# Fitting a nanobody to the manganese transport regulator

This site on the manganese transport regulator poses a mixed chemical problem. Aromatic and aliphatic side chains on its helices lie beside a loop of amides and a carboxylate. A binder must cover the nonpolar surface while replacing the hydrogen bonds that buried polar groups lose to water.

Target sequence: MDTSNQNKKNITASLEDYLETIYFLNNEEGVRVTDIATHLSISKPSVNRAINTLKSQGLVTHEHYGALFLTDEGLKIAKNLAKRHFVLKRFLHKVLKVEASVAEQEACMIEHCLSAETFEKLEKFVDTVLKK

Starting nanobody (VHH): EVQLVESGGGLVQPGGSLRLSCAASGFTFSSYLMSWVRQAPGKGLEWIGRIFDFPRTRYNPSLESLVTISRDNSKNTLYLQMNSLRAEDTATYYCARERILTNPKGGRRDYWGQGTTVTVSS

In silico complex, binder last:
Amino acid sequence: MDTSNQNKKNITASLEDYLETIYFLNNEEGVRVTDIATHLSISKPSVNRAINTLKSQGLVTHEHYGALFLTDEGLKIAKNLAKRHFVLKRFLHKVLKVEASVAEQEACMIEHCLSAETFEKLEKFVDTVLKK
Amino acid sequence: EVQLVESGGGLVQPGGSLRLSCAASGFTFSSYLMSWVRQAPGKGLEWIGRIFDFPRTRYNPSLESLVTISRDNSKNTLYLQMNSLRAEDTATYYCARERILTNPKGGRRDYWGQGTTVTVSS
Repeated sequence: MDTSNQNKKNITASLEDYLETIYFLNNEEGVRVTDIATHLSISKPSVNRAINTLKSQGLVTHEHYGALFLTDEGLKIAKNLAKRHFVLKRFLHKVLKVEASVAEQEACMIEHCLSAETFEKLEKFVDTVLKK
Repeated sequence: EVQLVESGGGLVQPGGSLRLSCAASGFTFSSYLMSWVRQAPGKGLEWIGRIFDFPRTRYNPSLESLVTISRDNSKNTLYLQMNSLRAEDTATYYCARERILTNPKGGRRDYWGQGTTVTVSS
């Protein structure tokens, strides 16, 4: 079966990857487009297009000289994605015994796909299994 | 009351290794970013690195090959592993709790420990 119809959601997942990257690279001076481009190994024009979309949604701001900061709303989303990544990696690595580097890669791929309800149930399951 | 207490400092010979600990209490440790900062005698503060509320790290590029930051959320403890120590690594080492900045005017580190002193000498 052709999976090309699933690519419509990659635009949203791709924008979430930018938010998570800005969260990771955040420092006192903000984040530069060049830093994002280097980290994700993509072109500056592609980064600029994504940043413009994120700005229009109220998720990032540009300060003088092009430094980027997450807004409060952008930070909330970025932290949620980072939490999803951590829980998924713990599940794959610690519960299912998947090798750590594979668990990292697969957590990155899965974190955009789960509904909030499914994620909450998974998190509680992982917490229960590993608290013992 | 937020408390951060560093330990593990002391005298070490050049080329040696040392692991520092930071015991945290009074807040939900697993929910916060943490960092290490050092101050050599007569010098300003030098940021070493941070560890995110989930275990990713960023380091000062000049120190990245010499240090490793880790955390154990079940013990509310932050760690700094230092290797191949040199005389210029002599300093007081502090742990600090951090916030993510959403504008350029915010302060990054809101609570600090008392520090632990590391002396690298023959």

All structures and outcomes here are model-based predictions, untested by experiment. Each round changes the parent, meaning the best design so far. Changed residues belong to the binder, and their contact partners to the target. Numbering is sequential along each chain and follows no antibody scheme.

## Aspartate 53 to lysine, arginine 56 to glutamate

In CDR2, Asp53 hydrogen-bonds to target Tyr23, and Arg56 rests against Phe24. Does reversing both charges help or hurt?

It hurts predicted binding greatly, and no reliable pose emerges. Lys53 may be repelled by nearby target Lys79 and Lys83, though either change could be responsible.

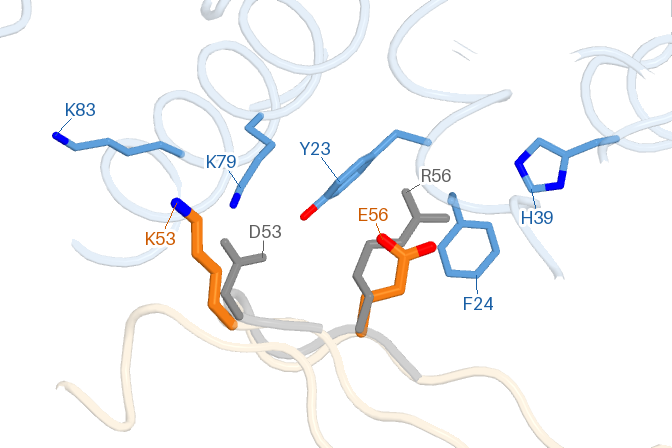
Aspartate 53 to lysine and arginine 56 to glutamate, overlaid on the parent's pose near target Tyr23, Phe24 and Lys79, with old side chains gray, new ones orange and target residues blue. Each close-up shows one of several predicted models, with close polar atoms joined by dashes; the text goes by what most predictions agree on, which may be fewer bonds.

## Phenylalanine 52 to glycine, proline 55 to leucine

Phe52 lies against target Tyr23 and Phe24, and Pro55 against Phe86. How would a version with glycine and leucine compare?

Its predicted affinity is lower, and its placement is uncertain. Removing the ring plausibly uncovers the aromatic pair, while leucine may crowd Phe86.

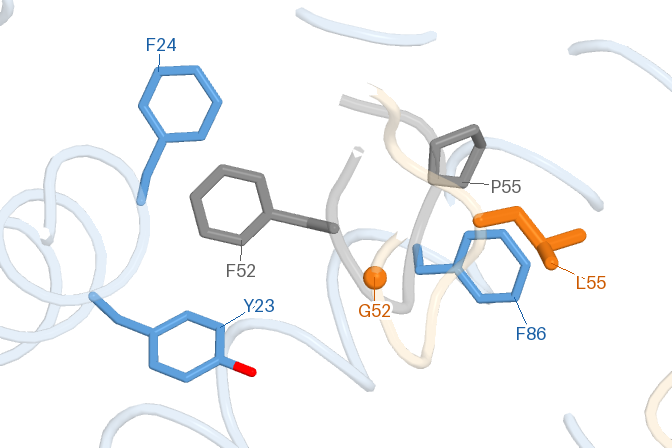
Phenylalanine 52 to glycine and proline 55 to leucine, with target Tyr23, Phe24 and Phe86.

## Arginine 56 to methionine, arginine 108 to tyrosine

Arg56 touches target Phe24, while Arg108 in CDR3 hydrogen-bonds to Asn26 and touches Glu28. What effect do these replacements have?

A favourable one: modelled binding improves, and this becomes the parent. Met56 reaches both Phe24 and Phe86. Tyr108 bonds to the Asn26 backbone and lies along Asn27 and Glu28, and binder Thr102 gains contacts with Thr71 and Asp72. An uncharged, flexible chain probably suits the two rings, but neither change is tested alone.

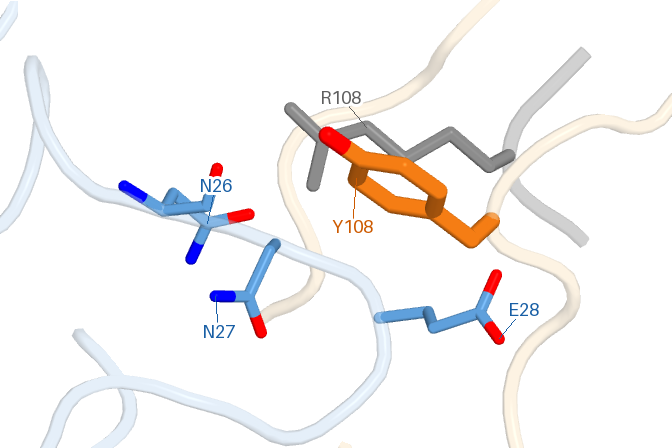
Arginine 108 to tyrosine, with target Asn26, Asn27 and Glu28.

## Arginine 58 to threonine, threonine 102 to tryptophan

Arg58 covers target Phe24 and Leu25 and bonds to the latter's backbone. Thr102 sits among Leu70, Thr71 and Leu75, bonding to Asp72. Do the changes reduce affinity?

Yes, predicted affinity falls sharply, with no dependable pose. Threonine may be too short to replace arginine, and tryptophan too bulky for its niche.

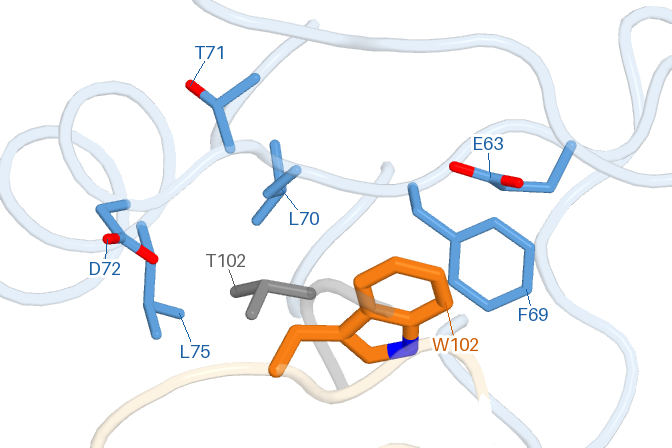
Threonine 102 to tryptophan, with target Leu70, Thr71, Asp72 and Leu75.

## Isoleucine 100 to proline, tyrosine 108 to glutamine

Ile100 meets target Tyr23, Asn26 and Leu75, while Tyr108 follows the loop from Asn26 to Glu28. Is there any binding penalty?

Yes, a penalty is predicted. Gln108 stays on that loop, but Pro100 makes no lasting contact, and binder Leu101 loses Glu28 and Phe69. Proline probably both removes packing and bends CDR3.

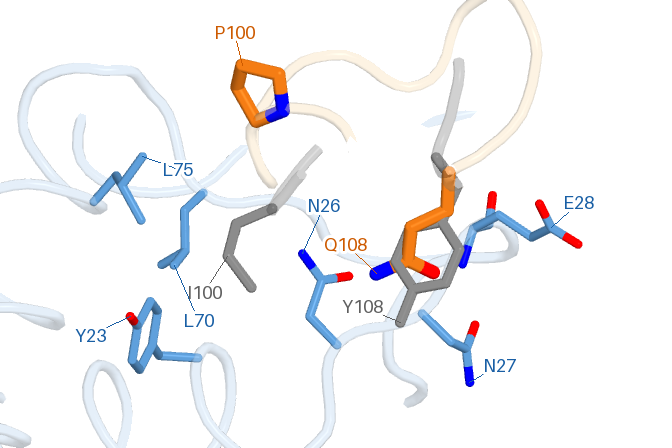
Isoleucine 100 to proline and tyrosine 108 to glutamine, with target Tyr23, Asn26, Glu28 and Leu75.

## Arginine 50 to glutamine, tyrosine 108 to histidine

Arg50 and Tyr108 both hydrogen-bond to the backbone of target Asn26. Is replacing them likely to be harmful?

Yes, binding is expected to weaken. His108 still bonds to Asn26, but Gln50 only grazes it, and binder Arg58 loses its packing against Phe24 and Leu25. Glutamine's shorter reach is a plausible cause.

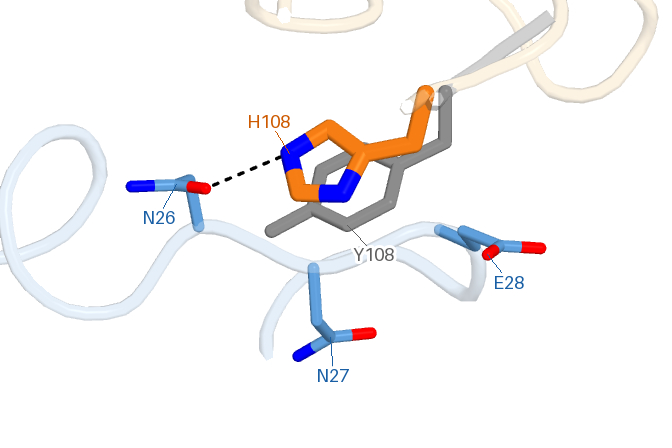
Tyrosine 108 to histidine, with target Asn26, Asn27 and Glu28.

## Threonine 57 to isoleucine, arginine 58 to phenylalanine

Thr57 skims target Phe24, while Arg58 contacts Phe24 and Leu25, backbone included. Do two hydrophobic replacements help or hurt?

They hurt computed binding severely. Ile57 finds no stable partner, and Phe58 keeps only Phe24. A phenyl ring cannot donate arginine's hydrogen bond, and losing hold of Leu25 may explain the drop.

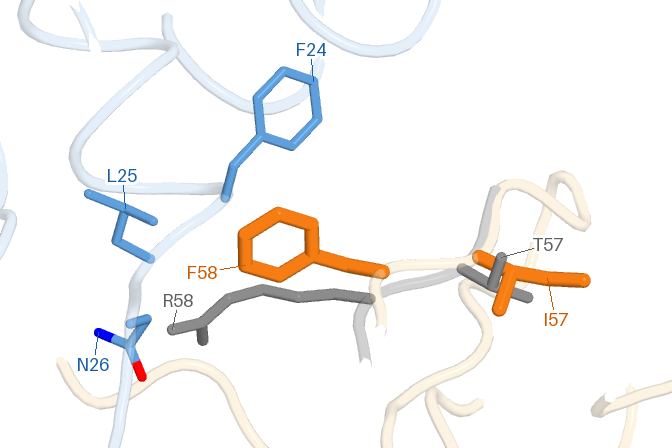
Threonine 57 to isoleucine and arginine 58 to phenylalanine, with target Phe24, Leu25 and Asn26.

## Proline 55 to isoleucine, arginine 109 to histidine

Pro55 rests on target Phe86, and Arg109 forms a salt bridge with Glu28. How would a version with both replaced compare?

Its predicted affinity is far lower, and it has no well-defined pose. A branched side chain may fit poorly in CDR2, or the salt bridge may matter; this round cannot distinguish the two.

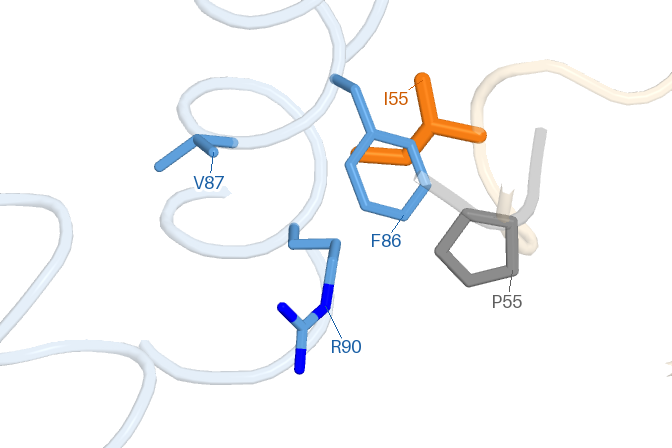
Proline 55 to isoleucine, overlaid on the parent's pose near target Phe86, Val87 and Arg90.

## Arginine 58 to proline, threonine 102 to histidine

Arg58 holds target Phe24 and Leu25, and Thr102 touches Leu70, Thr71, Asp72 and Leu75. What is the effect of this pair?

It is strongly unfavourable for modelled binding, leaving no trustworthy pose. Proline can neither reach like arginine nor donate a hydrogen bond, and histidine may overfill threonine's space.

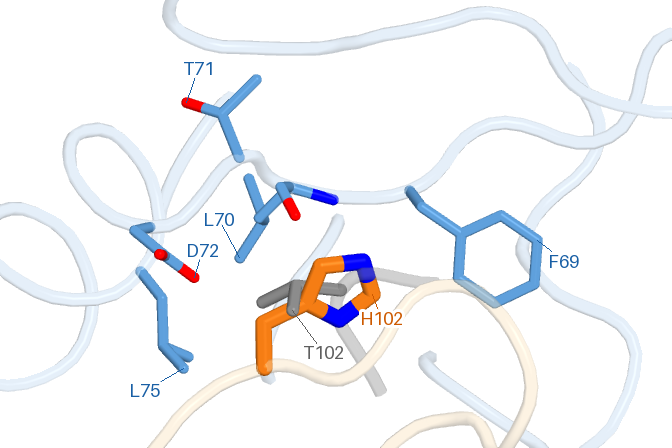
Threonine 102 to histidine, with target Leu70, Thr71, Asp72 and Leu75.

## Proline 104 to serine, tyrosine 108 to serine

Pro104 leans on target Glu63 and Phe69, and Tyr108 on the polar loop. Do two serines reduce affinity?

No, predicted affinity stays about level, and the parent is kept. Ser104 hydrogen-bonds to Glu63 while still touching Phe69, and Ser108 bonds to Glu28. These bonds may offset lost contacts, including those of binder Thr102 with Thr71, Asp72 and Leu75.

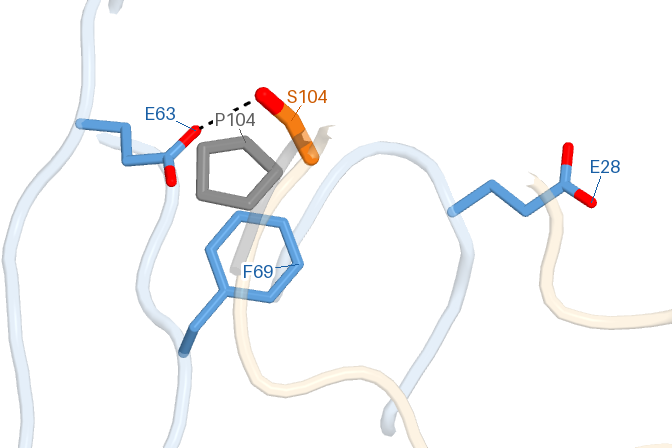
Proline 104 to serine, with target Glu28, Glu63 and Phe69.

## Isoleucine 100 to methionine, proline 104 to glutamate

Ile100 nestles against target Tyr23, Asn26 and Leu75, and Pro104 against Glu63 and Phe69. Do these changes carry a penalty?

Yes, a large predicted one. Met100 merely brushes Leu75, and Glu104 holds no consistent contact. Methionine may lack the shape needed, while Glu104 may be repelled by target Glu63.

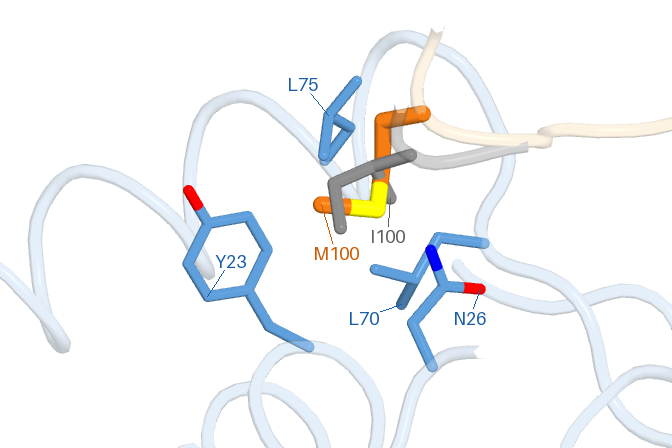
Isoleucine 100 to methionine, with target Tyr23, Asn26, Leu70 and Leu75.

## Asparagine 103 to tyrosine, tyrosine 108 to asparagine

Asn103 hardly reaches target Phe69, whereas Tyr108 contacts Asn26 through Glu28. Is exchanging them likely to harm binding?

No, the prediction is roughly neutral, and the parent stays. Tyr103 remains peripheral, and Asn108 bonds to Asn26 and the Glu28 backbone, although binder Thr102 loses its Asp72 bond. The polar loop seems to accept different hydrogen-bonding partners.

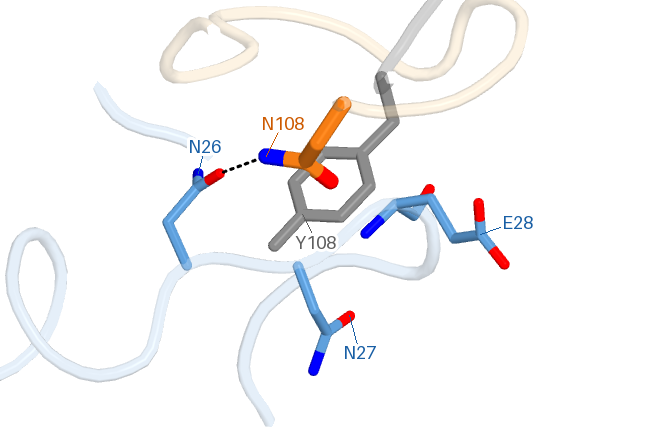
Tyrosine 108 to asparagine, with target Asn26, Asn27 and Glu28.

## Leucine 33 to glycine, leucine 101 to isoleucine

Leu33 in CDR1 grazes target Tyr23, and Leu101 lies against Glu28 and Phe69. Do these changes help or hurt?

They hurt predicted binding greatly, and the binder cannot be placed reliably. Glycine may remove support within the nanobody, or isoleucine's branching near the backbone may disturb CDR3.

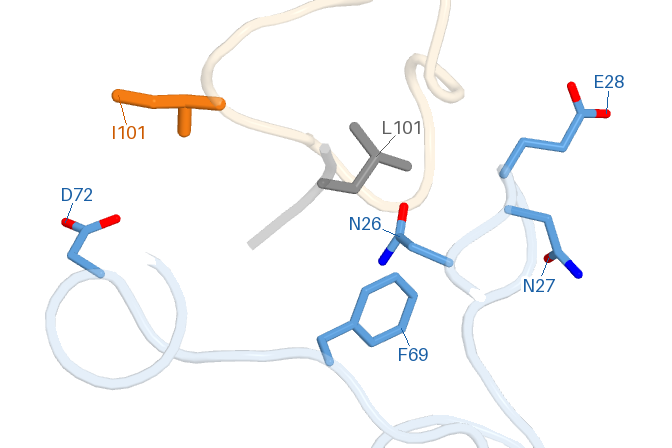
Leucine 101 to isoleucine, overlaid on the parent's pose near target Asn26, Glu28 and Phe69.

## Proline 55 to glycine, arginine 109 to histidine

Pro55 contacts target Phe86, and Arg109 pairs with Glu28. How would a version with glycine and histidine compare?

Its predicted affinity is higher, and it becomes the parent. Local contacts do not explain this, since Gly55 scarcely meets Phe86 and His109 has no steady partner. Elsewhere, binder Arg50 gains a bond to the Phe24 backbone and binder Glu98 one to Asn26, while Thr102 loses contacts.

The earlier Ile55 variant also carries His109, so the wide gap between the two traces to position 55. Glycine may let CDR2 settle in a way that larger residues prevent.

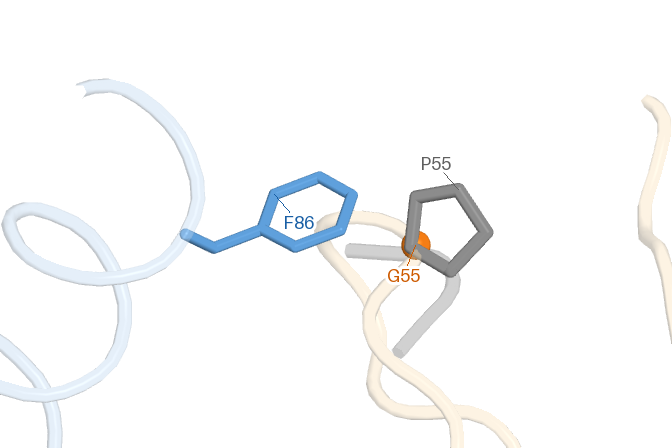
Proline 55 to glycine, with target Phe86.

## Phenylalanine 54 to histidine, arginine 58 to tryptophan

Phe54 sits among target Tyr23, Ala82, Lys83 and Phe86, and Arg58 covers Phe24 and Leu25. What effect do the new rings have?

An unfavourable one: modelled binding suffers. Trp58 keeps both partners and adds His39, but His54 retains only Lys83 and Phe86. Binder Asp53 loses a salt bridge to Lys79, and Met56 loses Phe86. Histidine is probably too polar for this patch, though tryptophan may contribute.

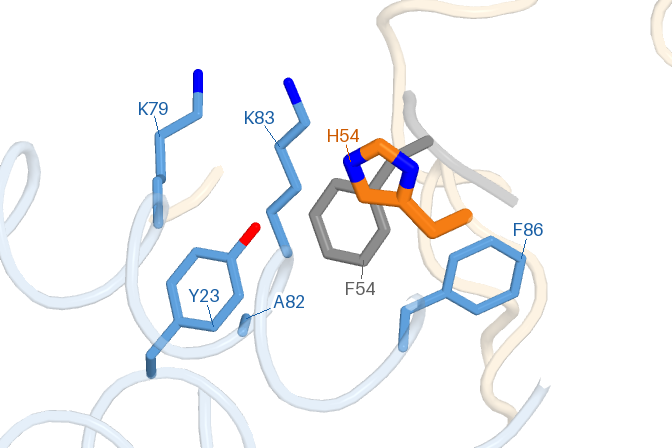
Phenylalanine 54 to histidine, with target Tyr23, Ala82, Lys83 and Phe86.

## Glutamate 98 to tyrosine, isoleucine 100 to phenylalanine

Glu98 hydrogen-bonds to target Asn26, and Ile100 touches Tyr23, Asn26 and Leu75. Do two aromatics reduce affinity?

Yes, computed affinity drops. Both keep those contacts, with Tyr98 adding Glu28 and Phe100 adding Leu70, and binder Arg58 gains backbone bonds. However, binder Arg50 and Phe52 lose their hold on Phe24, so the extra bulk may shift CDR2.

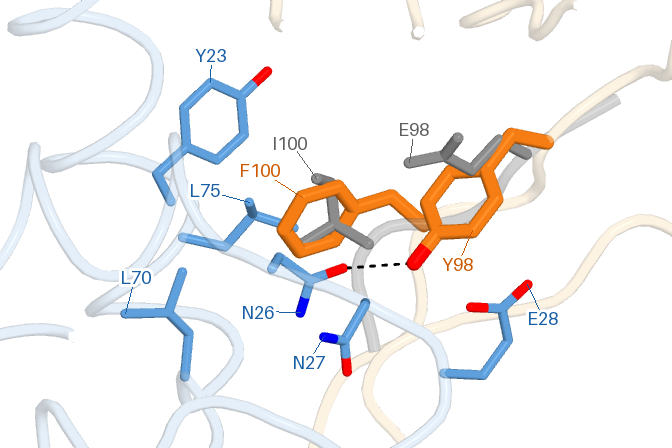
Glutamate 98 to tyrosine and isoleucine 100 to phenylalanine, with target Tyr23, Asn26, Glu28, Leu70 and Leu75.

## Proline 104 to glycine, histidine 109 to arginine

Pro104 rests against target Glu63 and Phe69, while His109 has no regular contact. Is there any penalty for replacing them?

None is predicted, and no bonus either, so the parent stays. Both new residues touch the target only lightly. Binder Thr102 regains Thr71 and Asp72 as Arg50 and Glu98 lose hydrogen bonds, possibly an even trade.

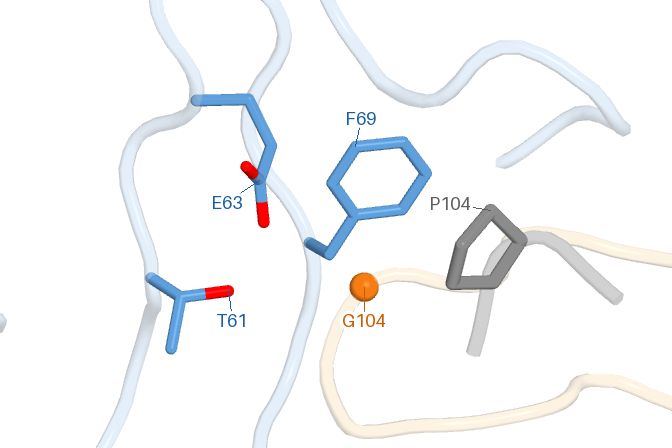
Proline 104 to glycine, with the parent overlaid on the new pose near target Thr61, Glu63 and Phe69.

## What this target wants

The best design carries proline 55 to glycine, arginine 56 to methionine, arginine 108 to tyrosine and arginine 109 to histidine. It is predicted to bind far better than the start, with moderate confidence in its modelled interface.

Final sequence: EVQLVESGGGLVQPGGSLRLSCAASGFTFSSYLMSWVRQAPGKGLEWIGRIFDFGMTRYNPSLESLVTISRDNSKNTLYLQMNSLRAEDTATYYCARERILTNPKGGYHDYWGQGTTVTVSS

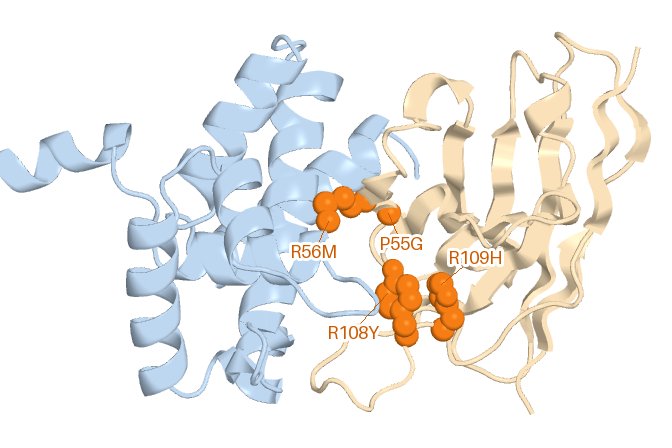
The final complex, with the target pale blue, the binder pale orange and side chains that differ from the start as orange spheres.

The predictions favour nonpolar cover for target Tyr23, Phe24 and Phe86, supplied by binder Phe52, Phe54 and Met56, with glycine at 55. In CDR3 they favour aliphatic Ile100 and Leu101 and compact Thr102 against the surface around target Phe69, Leu70 and Leu75.

Around this packing they favour long arginines at binder positions 50 and 58, the first bonding to target backbone and the second covering Phe24 and Leu25. Binder Asp53 pairs with Lys79, and Glu98 bonds to Asn26. Position 108 appears to accept several hydrogen-bonding side chains, 104 tolerates small ones, and a salt bridge from 109 seems dispensable.

The predictions disfavour bulk at 55 or 102, reshaping Ile100, replacing Arg58, a polar ring at 54, and like charges facing target Lys79 or Glu63. Because the changes come in pairs, most of these single-position preferences remain inferences.